# Designing a minibinder against bacteriohemerythrin

How can one small protein fit a surface that is both charged and greasy? This site on a bacteriohemerythrin from Coriobacteriia is mostly helical, with acidic side chains close to aromatic and aliphatic ones. A binder must cover nonpolar surface without stranding charges away from water or a partner.

Target sequence: MDDRFARDPALETGVEQVDSQHRRLFALASTLSTCSLDESCDEDTITDAIYSLTEYVTEHFADEEALMSQASYPGLGPHRSRHEQLTADTMRFVARFFNGERVAAEELSEFVAQWLTTHIERDDKVFAAWLREQQRP

Starting binder: MRLARRRLERFLRRMRRNGGDERLMTVVFMYLYDEFARDGNEDEADVLFEVFAKHNPEFSRKLIRFIRRLR

Structure prediction before any mutation:
Amino acid sequence: MDDRFARDPALETGVEQVDSQHRRLFALASTLSTCSLDESCDEDTITDAIYSLTEYVTEHFADEEALMSQASYPGLGPHRSRHEQLTADTMRFVARFFNGERVAAEELSEFVAQWLTTHIERDDKVFAAWLREQQRP
Amino acid sequence: MRLARRRLERFLRRMRRNGGDERLMTVVFMYLYDEFARDGNEDEADVLFEVFAKHNPEFSRKLIRFIRRLR
């Protein structure tokens, strides 16, 4: 059985801190997908998922942008803009949830998996490759 | 609409348990406050502030400064 949220080695950036956080988010998406199929996602599960995603977009993005700034990465501007859009999209889910609206676990899972996959391929892997090139002797 | 207080309190307890920092609190508060203020629901915005201040009283002074910036 294929797990669309199973970890894909092609999504590894080579920067362990980044890859570790990506693995946590894909595991979150898999958990949400599983409990959605079993109709077992309760409100506390969704709240915990909302927390994890909010923590990611506020702490990980800031740390990554600081690293890019310190390295003088020329792609920082566009990368930061992508982070800002994901943060805004995430906070729309958060606001809906805390406003009492039911947020479907499948919707949240799909958001995490799809957006994160695209962000890794277009942005994080590009930075990681650029950084490795700068560190060659 | 009405603030889902139980959901928010669980969220904040997890943040405290995990050592969540001022940046995380600021982002969450700013987005939620802006959303409720856009709807013109000052009572819910006051409840939001009260819940955050209860969970982190020291940060409440900084939240007031953020609220003044949003005006």

The 71-residue binder approaches the site with its first two helices and adjoining loops. All structures and binding effects here are computed, and none has been tested by experiment. Each mutant is made from the running best and compared with it. Mutations always refer to the binder.

## A4L and Y31W

What comes of larger side chains in the opening loop and second helix? Predicted binding is weaker. W31 adds the target's T87 to the A88 and M91 that tyrosine touched. However, L4 lacks alanine's backbone hydrogen bond to the target's F98, and binder R7 loses its bond to E101. Disturbing these bonds may outweigh the added surface.

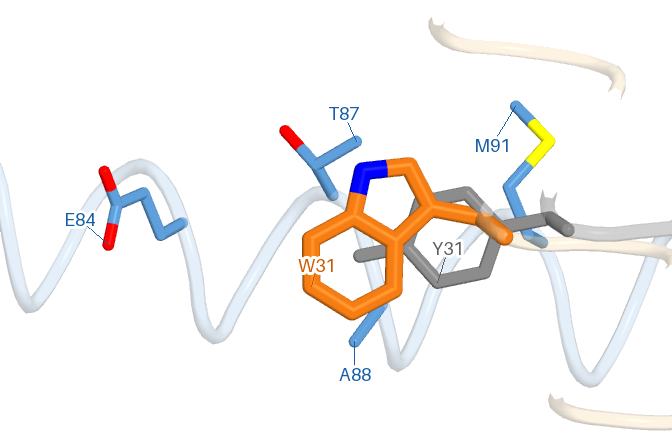
Y31W beside target T87, A88 and M91, with the old side chain gray, the new one orange and target residues blue. The close-ups each come from a single predicted structure, whose polar contacts are dashed; only those that persist from model to model count as bonds in the text.

## D21S and Y31L

How do smaller residues fare in the loop between the helices and at position 31? Predicted affinity is higher, and this mutant becomes the running best. D21 sat near a like charge, the target's E59. Serine hydrogen-bonds to it instead, and binder R23 gains a salt bridge there. L31 keeps the target's M91 and trades A88 for V94. Relieved repulsion is a plausible cause, though either mutation could contribute.

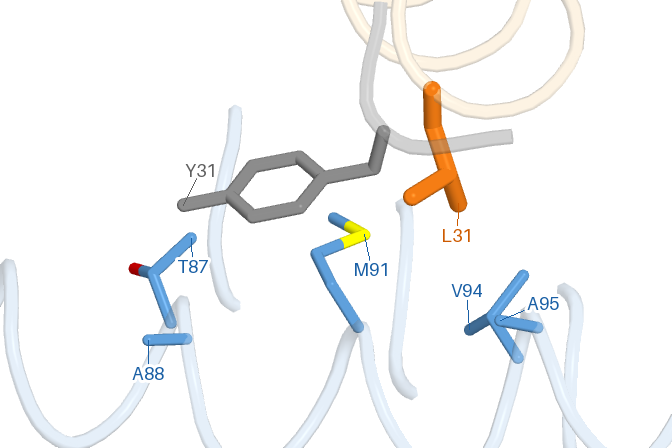
Y31L with target A88, M91 and V94.

## F11L, M15R and F36Y

What if two first-helix residues change and the second helix gains a hydroxyl? Predicted binding is far weaker, and the binder cannot be placed reliably. F11 lay against the target's I50, Y51, T54 and F98, M15 against Y51, and F36 against F98 and N99. Leucine may underfill the ring's space, while the other mutations add polarity to nonpolar contacts.

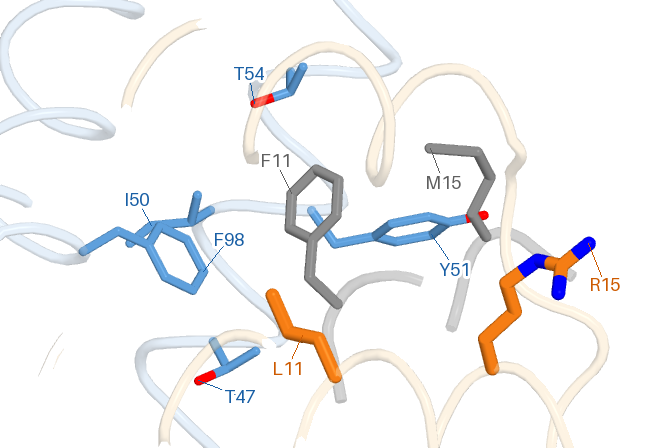
F11L and M15R with target I50, Y51, T54 and F98.

## R7Q, M15I and L24Q

Can these helices accept glutamines and an isoleucine? The mutant is predicted to bind far more weakly, with no dependable bound arrangement. R7 paired with the target's E43 and hydrogen-bonded to the backbone of F97 and E101; glutamine is shorter and uncharged. M15 and L24 both covered the target's Y51, so altered packing may also matter.

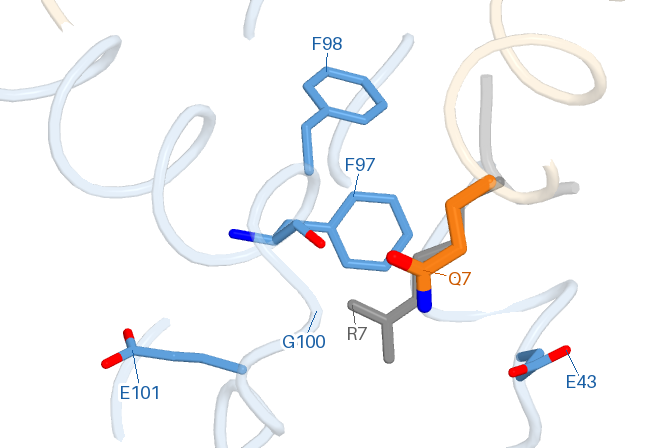
R7Q with target E43, F97 and E101.

## R10H and L32Y

Does a new ring in each helix help? Predicted affinity is much lower. H10 offers only hydrogen bonds to the target's D44 and D48, where arginine made salt bridges. Y32 meets the target's F98 as leucine did, but binder A4 loses its hold on that residue. Histidine is usually neutral, so lost charge pairing is one likely cost.

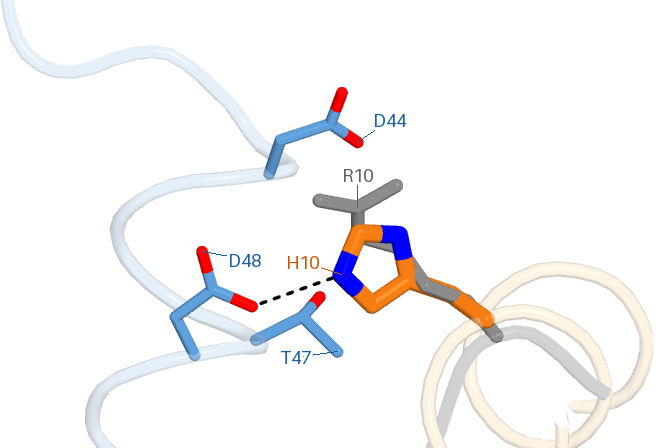
R10H with target D44, T47 and D48.

## M1L and R7M

What happens with leucine at the N-terminus and methionine in the first helix? Predicted binding is much weaker, and the binder's position becomes uncertain. M1 only grazed the target's N99, which casts suspicion on R7M. Methionine resembles arginine's long stem but cannot replace its salt bridge to the target's E43 or its bonds to the target backbone.

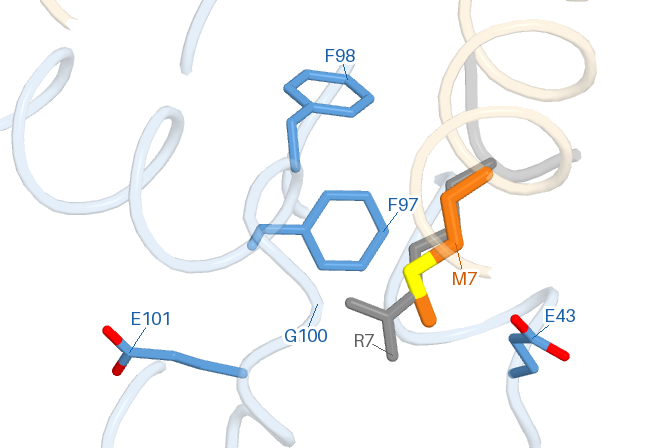
R7M with target E43, F97 and E101.

## R2F and L32F

Does phenylalanine suit the opening loop and second helix? The mutant is predicted to bind more weakly. F2 rests on the target's N99 and G100, where arginine made little contact, and F32 adds A95 alongside F98. Yet binder E35 and F36 lose their contacts, suggesting that the new rings displace their neighbors.

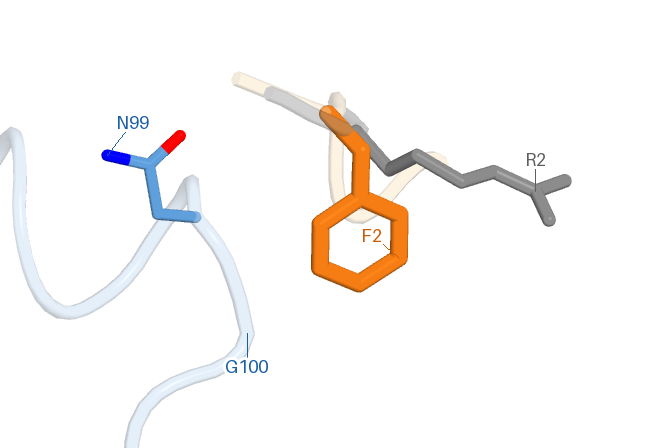
R2F with target N99 and G100.

## A4E, L8V and R14E

What do glutamates in the opening loop and first helix do, together with a valine? Predicted binding is about the same, so the running best stays. E4 keeps the backbone bond to the target's F98 and now touches G100, while V8 still reaches F98. E14 keeps contact with the target's Y51 but turns a salt bridge with D48 into a like-charge approach. The contacts do not explain why this is tolerated.

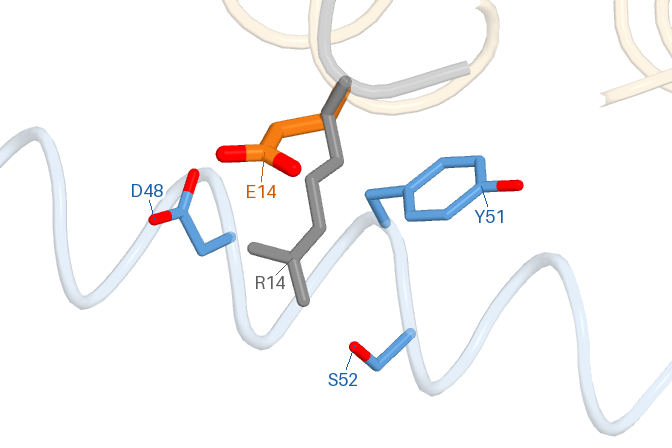
R14E with target D48 and Y51.

## R10I, R23W and F36R

Can the helices trade two arginines for hydrophobic residues and gain another elsewhere? Predicted affinity falls sharply, with no trustworthy placement. The mutations remove R10's salt bridges to the target's D44 and D48, and R23's to E59. They also put a charge where F36 met the target's F98. Any of these mismatches could be responsible.

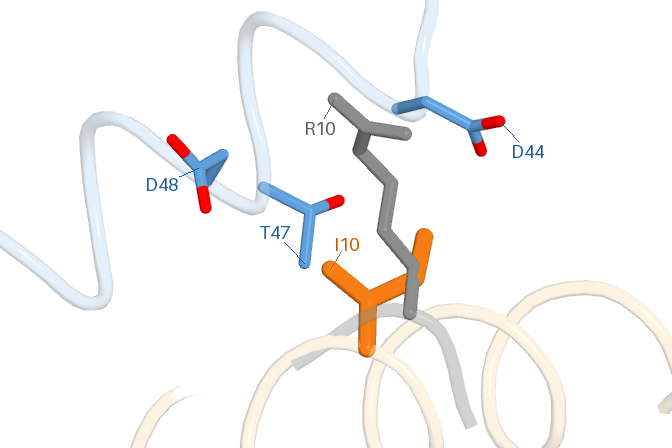
R10I with target D44, T47 and D48.

## R14W and E35L

How does a more hydrophobic residue in each helix fare? Predicted binding is far weaker. W14 keeps the target's Y51 but gives up D48, and L35 touches A95 as glutamate did. Binder F11 and F36 lose contact with T54 and F98, respectively. Since a mutant carrying E14 held level without the salt bridge, bulk or E35L may be the problem.

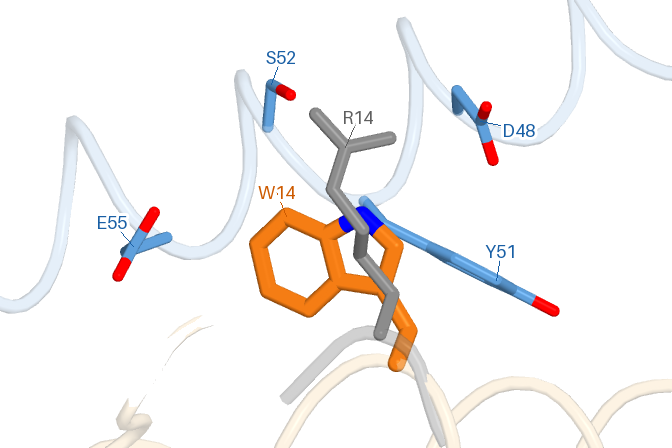
R14W with target D48 and Y51.

## L3S, S21Y and L32E

What follows from two loop mutations and a second-helix glutamate? The mutant is predicted to bind much more weakly, and its placement is unresolved. L3 only brushed the target's F98, but L32 lay against it, a poor setting for a carboxylate. Tyrosine may also be too large to reproduce S21's hydrogen bond to the target's E59.

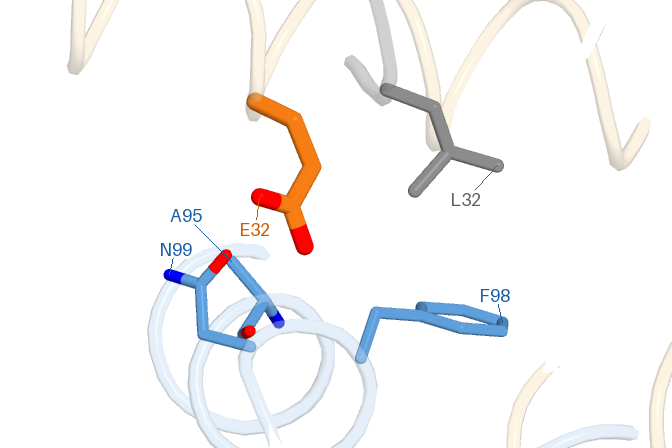
L32E with target A95, F98 and N99.

## L8Y and F11M

Can the first helix carry its aromatic ring one turn earlier? Predicted affinity is far lower, with no reliable model of the complex. L8 and F11 both met the target's F98. Tyrosine may crowd that ring, while flexible methionine may cover the target's I50, Y51 and T54 less well than phenylalanine.

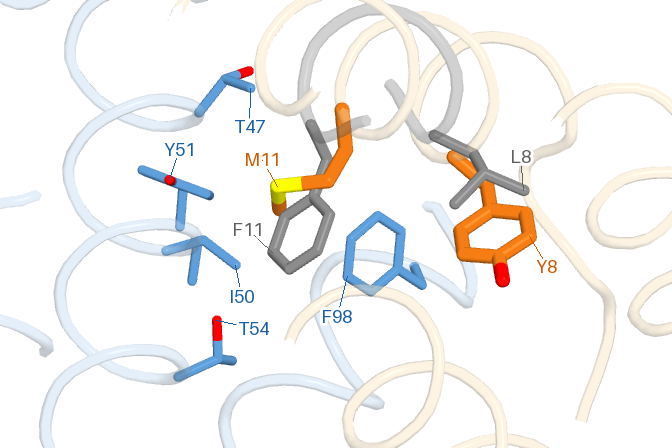
F11M and L8Y with target I50, Y51, T54 and F98.

## M1Q, L8F and F36I

What if the first helix gains a ring, the second loses one and the N-terminus turns polar? Predicted binding is much weaker. Q1 has no lasting contact, and I36 touches the target's A95 instead of F98 and N99. F8 still meets F98, but binder A4 loses its backbone bond there, suggesting a poorer fit around that ring.

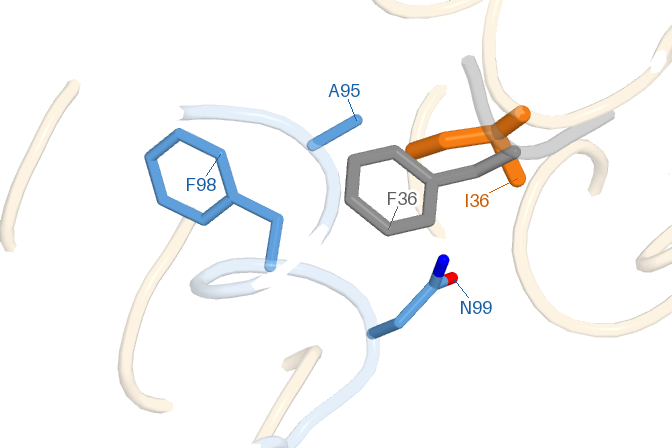
F36I with target A95, F98 and N99, the old binder laid onto the new pose.

## A4D, R14K and R61D

How do two aspartates and a first-helix lysine fare? The mutant is predicted to bind more tightly and becomes the running best. K14 leaves the target's Y51, touches T47 and forms salt bridges with D44 as well as D48, while binder R10 gives up D48. In the opening loop, D4 keeps the backbone bond to F98 and touches G100, and R2 gains a backbone bond to N99. Position 61, in the fourth helix, has no lasting target contact with either residue. Better charge pairing may help, but no mutation is tested alone.

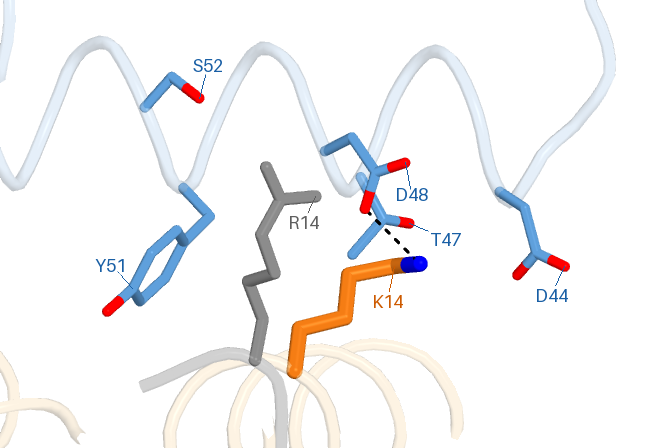
R14K with target D44, T47, D48 and Y51.

## R7K, L8A and F11Y

Are modest substitutions along the first helix tolerated? Predicted affinity is much lower. K7 still hydrogen-bonds to the target backbone, at G100 and E101, but loses the F97 bond and the E43 salt bridge. A8 still touches the target's F98, and Y11 adds a hydrogen bond to T54. Arginine's branched tip may reach partners that lysine cannot hold simultaneously, though the other mutations could share the cost.

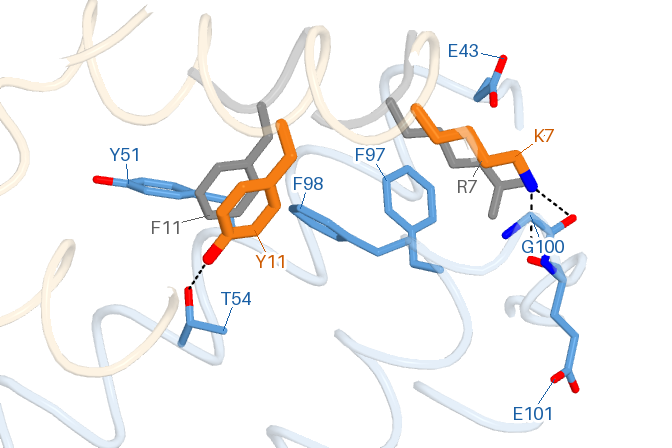
R7K and F11Y with target E43, T54, F97 and E101.

## R10K and M30G

What about lysine in the first helix and glycine in the second? Predicted binding is weaker. K10 preserves the salt bridges that R10 makes in the running best, to the target's E43 and D44, although it fits less closely against E43 and binder K14 loses T47. Position 30 makes no lasting target contact, so glycine may act by destabilizing its helix.

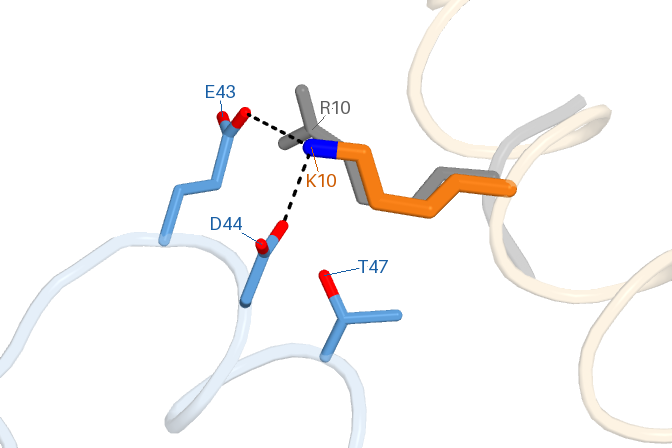
R10K with target E43, D44 and T47.

## R2L, F11L and R23L

Can leucine serve in the opening loop and both helices? The mutant is predicted to bind far more weakly and cannot be positioned with confidence. R2 made a backbone bond to the target's N99, and R23 a salt bridge to E59. F11L again removes the ring spanning the target's I50, Y51, T54 and F98, a plausible common cause with the earlier mutant carrying it.

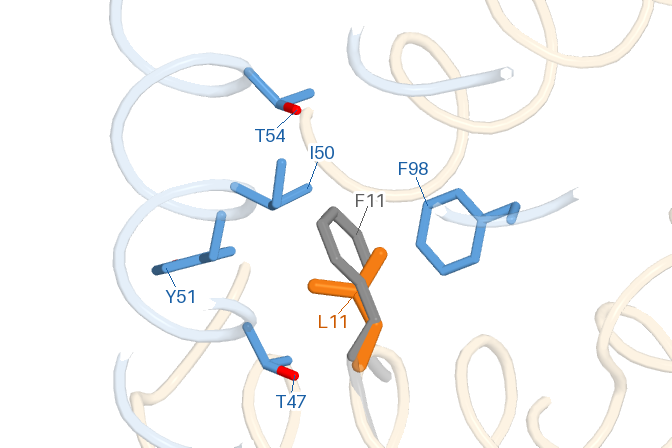
F11L with target I50, Y51, T54 and F98.

## D4K, M15Q and R23L

What does a loop charge reversal do alongside two helix mutations? Predicted affinity drops steeply. K4 still touches the target's G100 but loses the backbone bond to F98. Q15 stays against Y51, while L23 exchanges the E59 salt bridge for contact with T58. Binder K14 also loses its bridge to D48. The added nonpolar contact apparently cannot repay these polar losses.

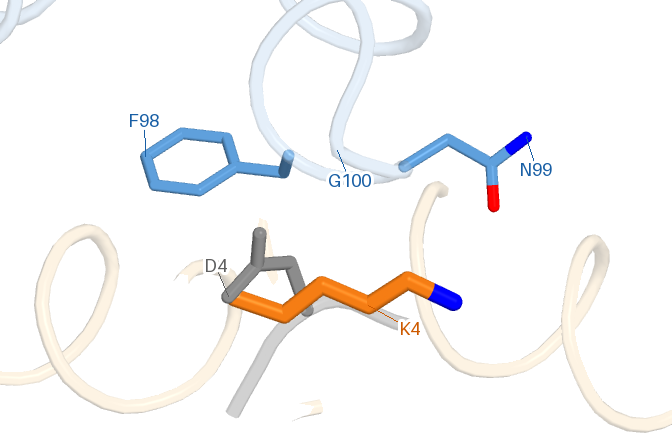
D4K with target F98, N99 and G100.

## M1D, R2Q and L8A

How does a more acidic N-terminus combine with a trimmed first helix? Predicted binding is far weaker. D1 and Q2 only skim the target's N99, losing methionine's packing and the backbone bond from position 2. Unlike leucine, A8 hardly reaches the target's F98, and binder S21 loses its bond to E59. A looser opening segment may shift the whole interface.

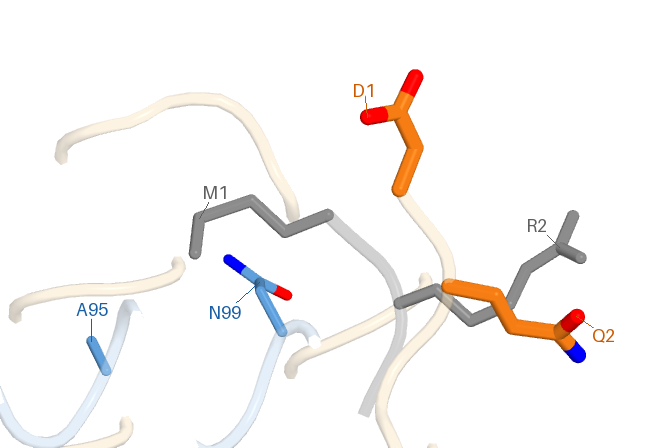
R2Q and M1D with target A95 and N99.

## What this target wants

The best design carries D21S, Y31L, A4D, R14K and R61D. Its predicted binding is far stronger than the starting binder's, and its interface is modeled with confidence.

Final binder: MRLDRRRLERFLRKMRRNGGSERLMTVVFMLLYDEFARDGNEDEADVLFEVFAKHNPEFSDKLIRFIRRLR

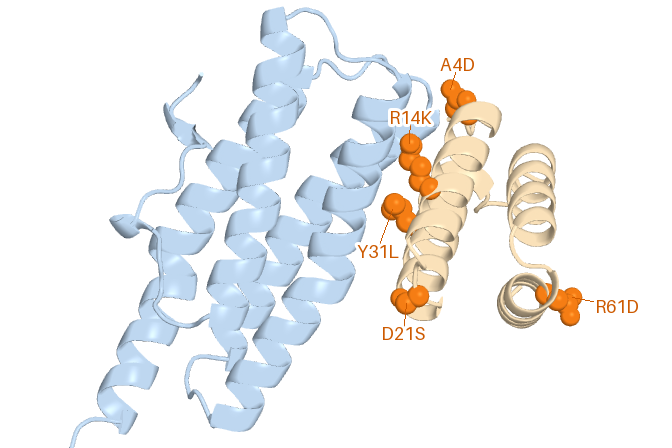
The final complex, with the target pale blue, the binder pale orange and side chains that differ from the start as orange spheres.

Because mutations come in groups, preferences at single positions remain inferences. The predictions favor positive charges along the first helix, with R7, R10 and K14 facing the target's E43, D44 and D48. Arginine looks especially useful at position 7, where it also bonds to the target backbone. Near the target's E59, they favor a small neutral S21 and a positive R23.

They also favor closely fitted nonpolar side chains: binder F11 across I50, Y51, T54 and F98; L8, L32 and F36 around F98; M15 and L24 against Y51; and L31 against M91 and V94. The opening loop should keep its backbone bonds to the target's F98 and N99, as it does with D4 and R2.

The predictions argue against replacing R7 or F11, removing the charge at 10 or 23, adding bulk or charge at 32, adding bulk at 8, and putting glycine into the second helix.